The starting design is a 114-residue nanobody against the acylphosphatase of a Candidatus Woesearchaeota archaeon. As modelled, it has no settled position on this target. All structures and binding effects described here are computed predictions, and none has been measured.

Target sequence: MKTEKTVKILVKGKVQGVFFRANVRKKALELGLVGYAKNLENGDVEVVAQGGGAAILALEDFIRSSPGASAVEEMSRMEHAGAFSSFDAY

Starting nanobody: QVQLVETGGGLVQPGGSLRLSCTASGFTLSGNVLTWYRQAPGKQRELVAVIAYDSSRKNYTDSVRGRFTISRDNTKNMVYLQMNSLKPEDTAVYYCNVVTSSSWGQGTQVTVSS

Folding the sequences together gives this model.
């Protein structure tokens, strides 16, 4: 059974200016996910990920690990919708 | 030196079962999210299963759901993949990893053939 999902993850902490979006994009591509990681004006990063539930769980836990020089303090998750063909960083 | 070593592969007939093991050395698995990947000849490596650090969440790629089970034993510093109802398309080299690593061990070969 196909279980493709789309989630939006709001990531708070020291997550801009520390290569966070690039690290997230690289891991997402390894996991076969599409979507994006986008810097928000308030200093947060918005991550939208579309794909299989196992890959999304793995990406969420990767983010929680504070990749690179980032310091992730809080994550919030919601269901989302959209159509994507790649994983981009904005 | 940090290493993950996969064992338990072999040749099995369709419908058979295998249990793969993964042992960590140089670090502890507790606190880490564990994954199994596989790579069939001529294919890209693909995620098969993931398990949270406390086993509270597990998930699988669709092609193995209901047939494979990931588990962990933090006291033995091991992660496992129980593979039931094996099919020829499950033939691959299987790798375990922590979610934060992009470095891979040698893997263990699983061959499903009559």
């Amino acid at each position: 059974m196909k279980t493709e999902k789309t989630v939006k993850i709001l990531v708070k902490g020291k997550v801009q200016g520390v290569f966070f979006r690039a690290n997230v994009r690289k891991k997402a591509l390894e996991l076969g996910l599409v979507g994006y990681a986008k810097n928000l004006e308030n200093g947060d990063v918005e991550v939208v990920a579309q794909g299989g539930g196992a890959a999304i769980l793995a990406l969420e836990d990767f983010i929680r690990s504070s990749p690179g020089a980032s310091a992730v303090e809080e994550m919030s998750r919601m269901e989302h919708a959209g159509a994507f063909s790649s994983f981009d960083a904005y | 030196q940090v290493q993950l070593v996969e064992t338990g592969g072999g040749l099995v007939q369709p419908g058979g079962s295998l249990r793969l093991s993964c042992t960590a050395s140089g670090f502890t698995l507790s606190g880490n999210v564990l994954t199994w990947y596989r790579q069939a000849p001529g294919k890209q490596r693909e995620l098969v299963a993931v398990i949270a650090y406390d086993s509270s969440r597990k998930n699988y790629t669709d092609s193995v759901r209901g047939r494979f089970t990931i588990s962990r034993d933090n006291t033995k510093n091991m992660v496992y993949l129980q593979m039931n109802s094996l099919k020829p398309e499950d033939t691959a080299v299987y790798y375990c990893n922590v979610v934060t690593s992009s470095s891979w061990g040698q893997g263990t070969q699983v061959t499903v053939s009559s």

Numbering is sequential along each chain, with no antibody scheme. Each step mutates the parent, the best design so far.

## Step 1

R57K+T100S exchanges one positive side chain for another in CDR2 and removes a methyl group in CDR3. With the parent unplaced, neither old residue has known contacts. The pair is predicted to destabilize the complex and is dropped.

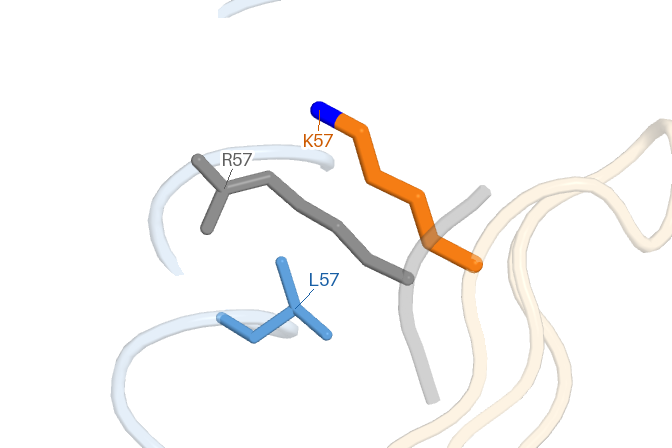
R57K near target Leu57, with the old side chain gray, the new one orange and the target blue. Dashes in these pictures mark polar contacts in a single prediction; a bond that most other predictions lack is treated as absent in the text.

## Step 2

N59R+T100Q+S101T adds a positive charge to CDR2 and enlarges two polar CDR3 residues. The predicted complex is less stable, and no reliable pose emerges to explain why.

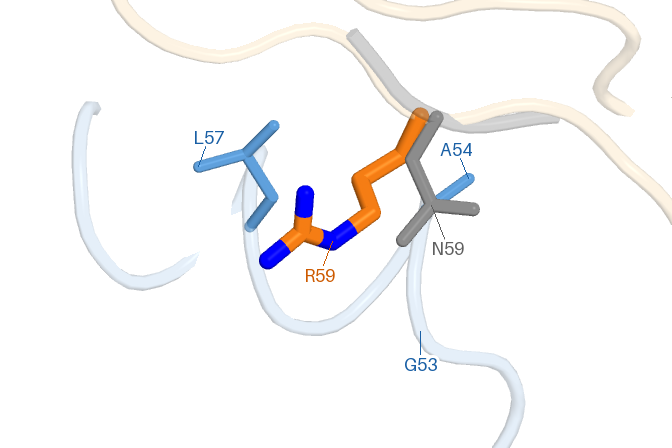
N59R with target Gly53, Ala54 and Leu57.

## Step 3

V33Y+V50S+R57V puts an aromatic ring in CDR1, while CDR2 gains a hydroxyl and loses a charge. Together these mutations are predicted to destabilize the complex, whose arrangement stays uncertain.

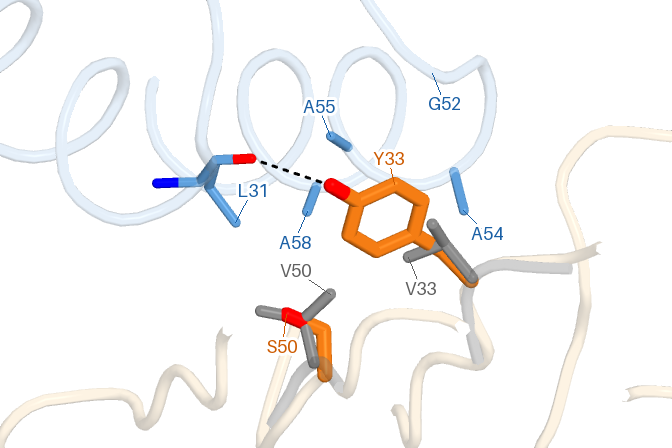
V33Y+V50S, old binder overlaid on the new pose, with target Leu31, Ala54, Ala55 and Ala58.

## Step 4

V33Y+V50R+S101Q replaces two compact valines with tyrosine and arginine and lengthens a CDR3 side chain. Predicted stability falls, again without dependable contacts to interpret.

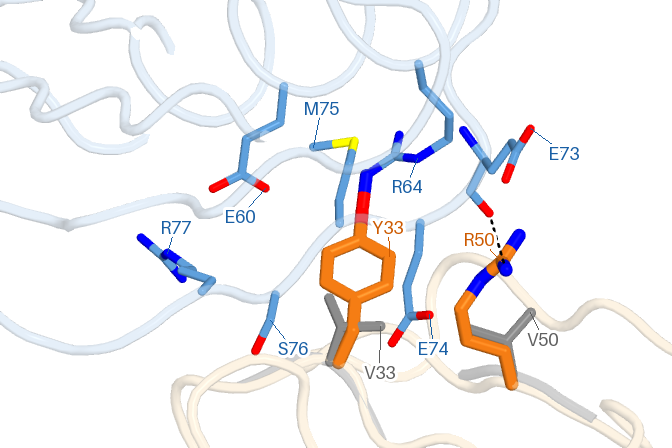
V33Y+V50R, old binder overlaid on the new pose, with target Glu60, Arg64 and Glu73 through Arg77.

## Step 5

V50L+V99T lengthens a hydrophobic CDR2 residue and makes a CDR3 residue polar while keeping its shape. The predicted effect is destabilizing, and the nanobody remains unplaced.

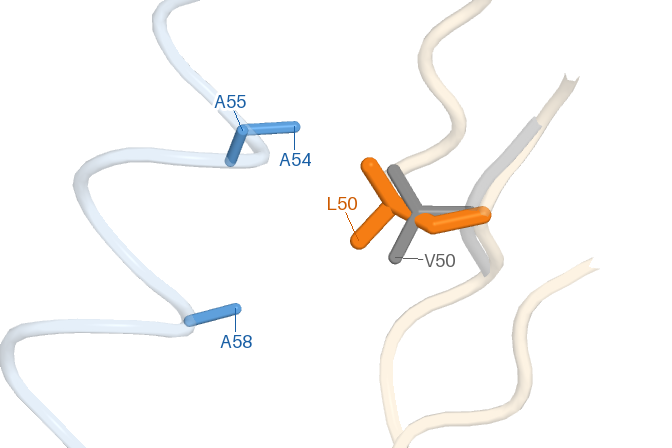
V50L, old binder overlaid on the new pose, with target Ala54, Ala55 and Ala58.

## Step 6

V99I+S102L adds hydrophobic bulk to CDR3. This is predicted to destabilize the complex, and the extra nonpolar surface finds no consistent site.

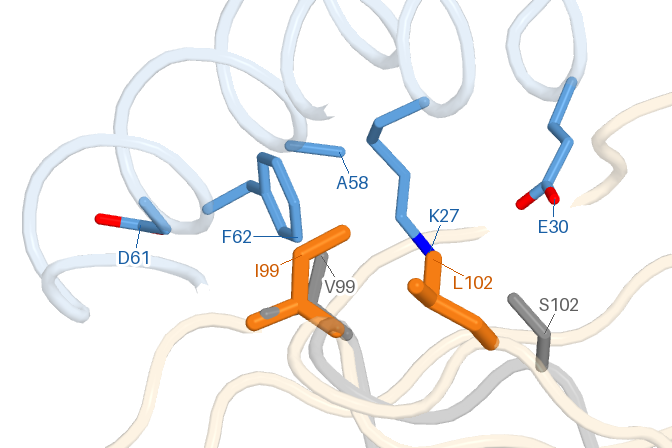
V99I+S102L with target Lys27, Glu30, Ala58, Asp61 and Phe62.

## Step 7

R57K+T100P+S101A combines the CDR2 lysine with a backbone-restricting proline and an alanine, both replacing CDR3 hydroxyl residues. The computed complex is destabilized and still ill defined, so the starting design remains the parent.

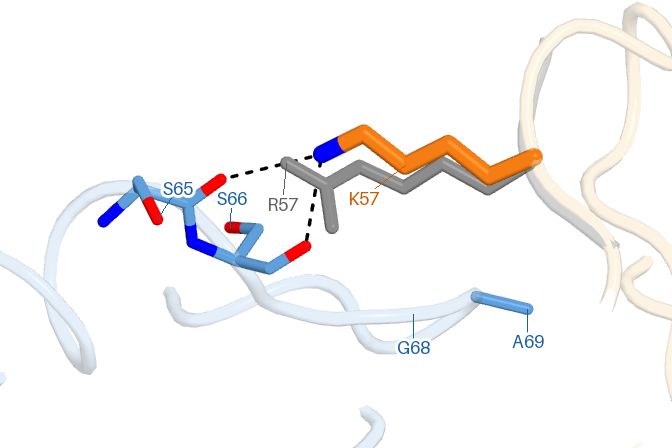
R57K, old binder overlaid on the new pose, with target Ser65, Ser66, Gly68 and Ala69.

## Step 8

L29I+S30R+S55P changes side-chain branching and adds a charge in CDR1, and places a proline in CDR2. The combination is predicted to stabilize the complex and becomes the parent.

The nanobody now settles against the target's helices. Its Val50 rests on target Ala54, Leu57 and Ala58, and its Val99 on target Ala58 and Phe62. None of the new residues keeps a steady contact with the target. They may instead favor loop shapes suited to binding, though their separate contributions are unknown.

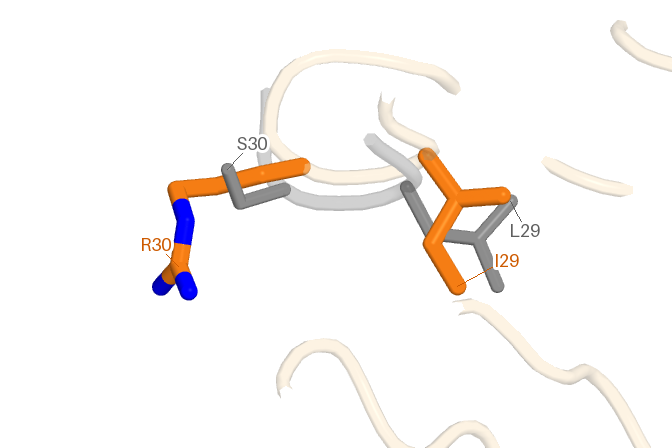
L29I+S30R, with no target residue near enough to draw.

## Step 9

V50I+S102Y enlarges binder Val50, which sits on target Ala54, Leu57 and Ala58, and binder Ser102, which hydrogen-bonds to target Glu30. A large destabilization is predicted, and the defined pose is lost. Isoleucine may crowd a close fit against the helix, or tyrosine may be too bulky for the serine's place.

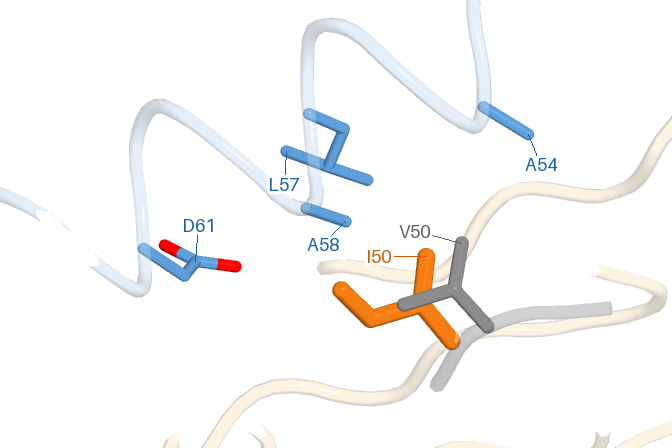
V50I with target Ala54, Leu57, Ala58 and Asp61.

## Step 10

K58F+S101G replaces binder Lys58, which grazes target Leu57, and binder Ser101, which has a backbone hydrogen bond to target Lys27. Predicted stability is essentially unchanged, and the parent stays.

Phe58 also only grazes Leu57, while Gly101 brushes target Lys27 and Glu30. The bond from position 101 disappears, as does that between binder Ser102 and Glu30. These bonds probably contribute little, perhaps because water can satisfy the same groups.

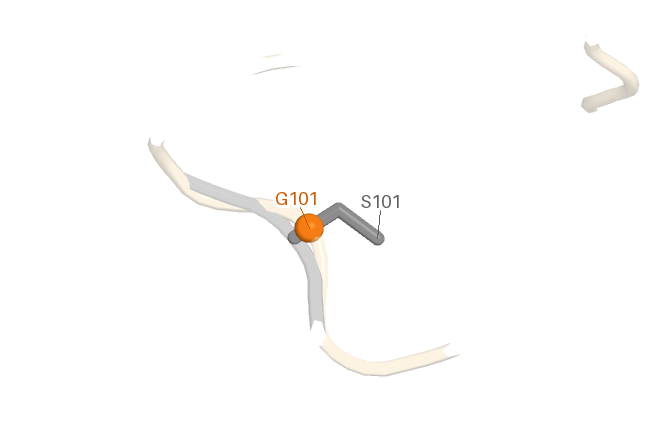
S101G, with no target residue within drawing range.

## Step 11

V99I+S102A alters binder Val99, which lies against target Ala58 and Phe62 with a backbone hydrogen bond to Lys27, and removes the Ser102 hydroxyl that bonds to target Glu30. The complex is predicted to be about as stable as before, and neither mutation is kept.

Ile99 preserves the valine's contacts, so an extra carbon seems to fit here. Ala102 has no lasting contact and binder Ser101 loses its bond to Lys27, but the binder's framework Tyr37 now hydrogen-bonds to Glu30, possibly compensating.

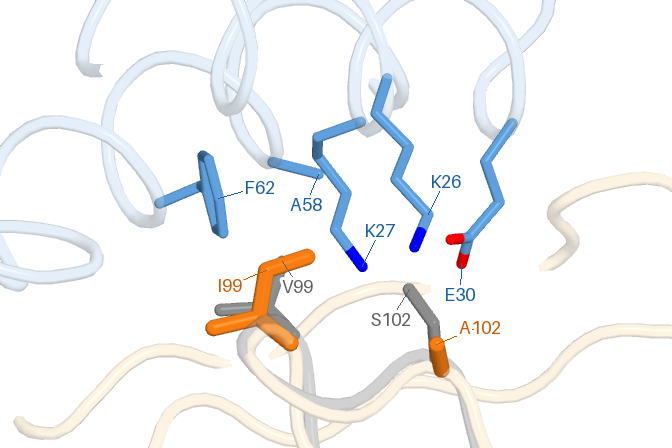
V99I+S102A with target Lys26, Lys27, Glu30, Ala58 and Phe62.

## Step 12

R57Y+T100I+S101R replaces binder Arg57, which lies near the similarly charged target Arg64. In CDR3, Thr100 skims target Lys27, Phe62 and Ser65, and Ser101 has its backbone bond to Lys27. The set is predicted to destabilize the complex strongly, leaving no reliable pose. Any relief of repulsion at position 57 may be outweighed by a new positive charge near Lys27, but no single cause is isolated.

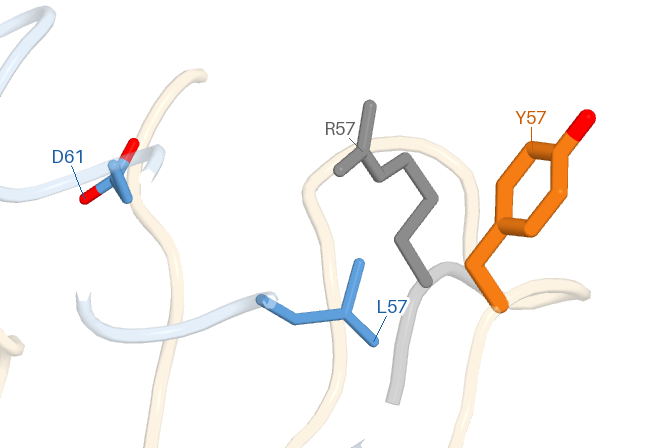
R57Y with target Leu57 and Asp61.

## Step 13

V50I+Y53F+R57K makes conservative changes across CDR2, where Val50 meets target Ala54, Leu57 and Ala58, Tyr53 has no steady partner, and Arg57 neighbors target Arg64. Predicted stability drops sharply, and the placement becomes uncertain. V50I is shared with step 9, which suggests a tight size limit at position 50, although other mutations accompany it both times.

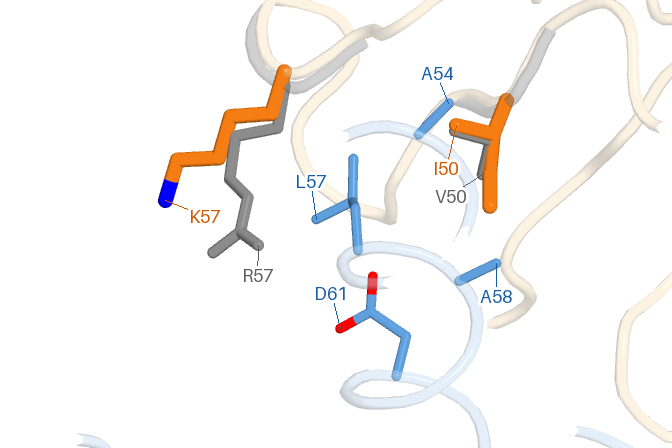
V50I+R57K, overlaid on the parent's pose, with target Ala54, Leu57, Ala58 and Asp61.

## Step 14

A52V+N59K+S102F enlarges three binder residues: Ala52 lightly touches target Asp61, Asn59 leans on target Ala54, and Ser102 bonds to target Glu30. The prediction is a heavily destabilized complex with no clear pose. CDR2 may lack room against the helix, or an aromatic ring may fit poorly at position 102, as step 9 also allows.

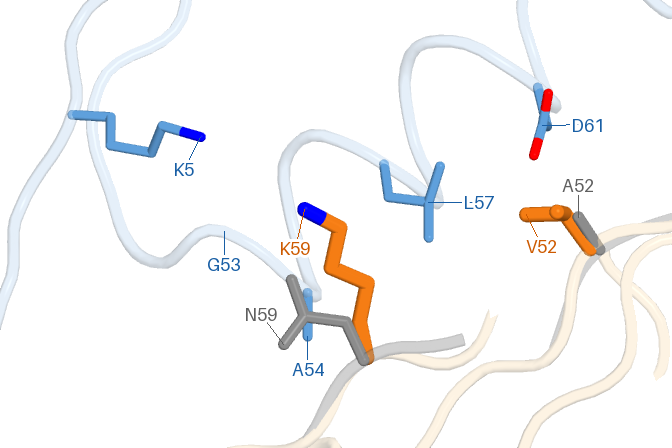
A52V+N59K, overlaid on the parent's pose, with target Lys5, Gly53, Ala54, Leu57 and Asp61.

## Step 15

N32D+S101G puts a negative charge at binder Asn32, which has no regular target contact, and trims Ser101, whose backbone bond goes to target Lys27. This pair is predicted to destabilize the complex, and the pose becomes unreliable. Since S101G is tolerated in step 10, the aspartate is the likelier cause, alone or with the more flexible glycine. The contacts do not explain it.

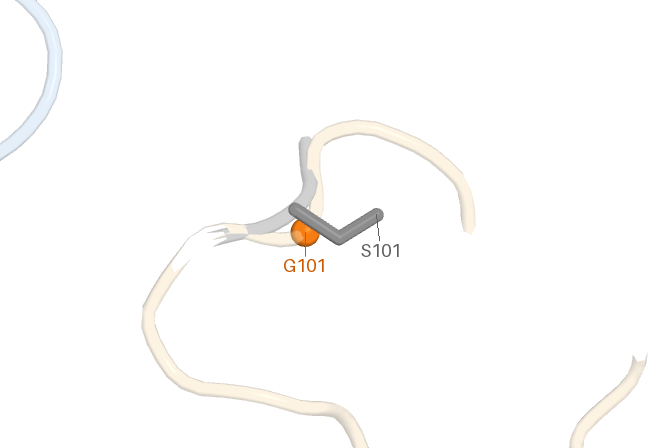
S101G, with no target residue close enough to show.

## Step 16

V33T+S102T gives a hydroxyl to binder position 33, where valine presses against target Asp61, and a methyl to Ser102, the hydrogen-bond partner of target Glu30. The mutations are predicted to stabilize the complex greatly, and both pass into the new parent.

Thr33 keeps the packing on Asp61 and adds a hydrogen bond, plausibly because threonine has valine's shape but can donate to a carboxylate. Binder Arg57 now forms a salt bridge with Asp61 too, and binder Asn59 extends its packing to target Gly53. Thr102 has no steady contact and Ser101 loses its bond to target Lys27, while binder Tyr37 rests against Glu30 and hydrogen-bonds to it.

A similar exchange of Glu30 partners is neutral in step 11. That points toward the Asp61 contacts as the source of the gain, though neither mutation is tested alone.

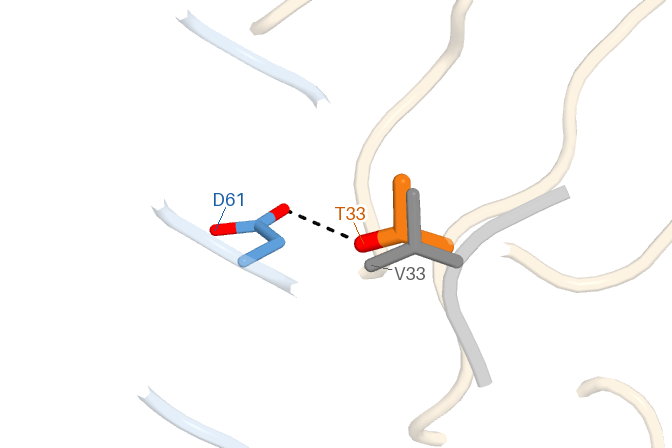
V33T with target Asp61.

## Step 17

V50F+R57K+N59S puts a ring where binder Val50 meets target Ala54, Leu57 and Ala58. It also replaces the arginine paired with target Asp61 and shortens the asparagine lying on target Gly53 and Ala54. Strong destabilization is predicted, with no dependable pose. Crowding at position 50 would fit steps 9 and 13, though a disturbed salt bridge or reduced packing could also contribute.

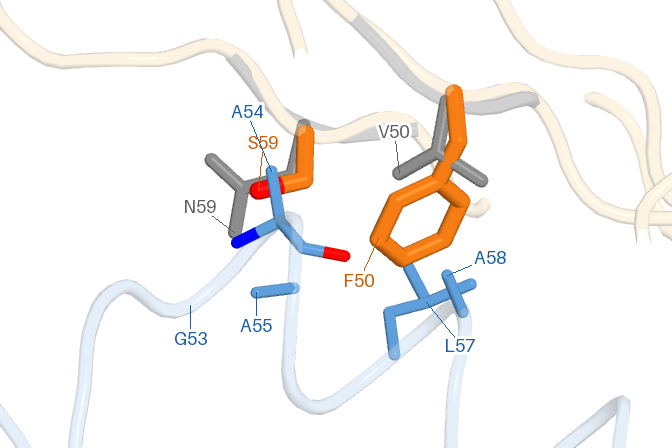
V50F+N59S, overlaid on the parent's pose, with target Gly53, Ala54, Ala55, Leu57 and Ala58.

## The resulting design

The best design comes from step 16 and carries L29I+S30R+V33T+S55P+S102T. Its complex is predicted to be far more stable than the starting one, with a confidently modelled interface.

Final nanobody: QVQLVETGGGLVQPGGSLRLSCTASGFTIRGNTLTWYRQAPGKQRELVAVIAYDPSRKNYTDSVRGRFTISRDNTKNMVYLQMNSLKPEDTAVYYCNVVTSTSWGQGTQVTVSS

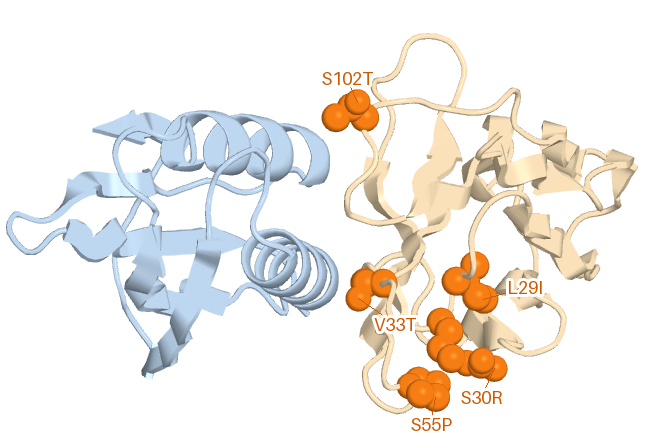
The whole final complex, with the target pale blue, the binder pale orange and side chains that differ from the start as orange spheres.

The predictions favor compact hydrophobic side chains against the target's alanine-rich helix: valine at binder position 50 for Ala54, Leu57 and Ala58, and valine or isoleucine at 99 for Ala58 and Phe62. Binder Asn59 covers target Gly53 and Ala54, and framework Leu47 covers target Leu31, Ala54 and Ala55.

Around this patch, they favor polar partners for the target's acids. Target Asp61 takes a small hydrogen-bond donor, Thr33, and a positive charge, Arg57, despite nearby target Arg64. Target Glu30 is met by framework Tyr37 and Trp104, while framework Asp62 hydrogen-bonds to target Thr3. Binder Ile29, Arg30 and Pro55 are worth keeping as a group, whereas the hydrogen bonds from positions 101 and 102 appear dispensable.

The predictions disfavor combinations that enlarge binder position 50, put an aromatic ring at 102, or replace Arg57 or Asn59, although each of these cautions rests on mutations made together.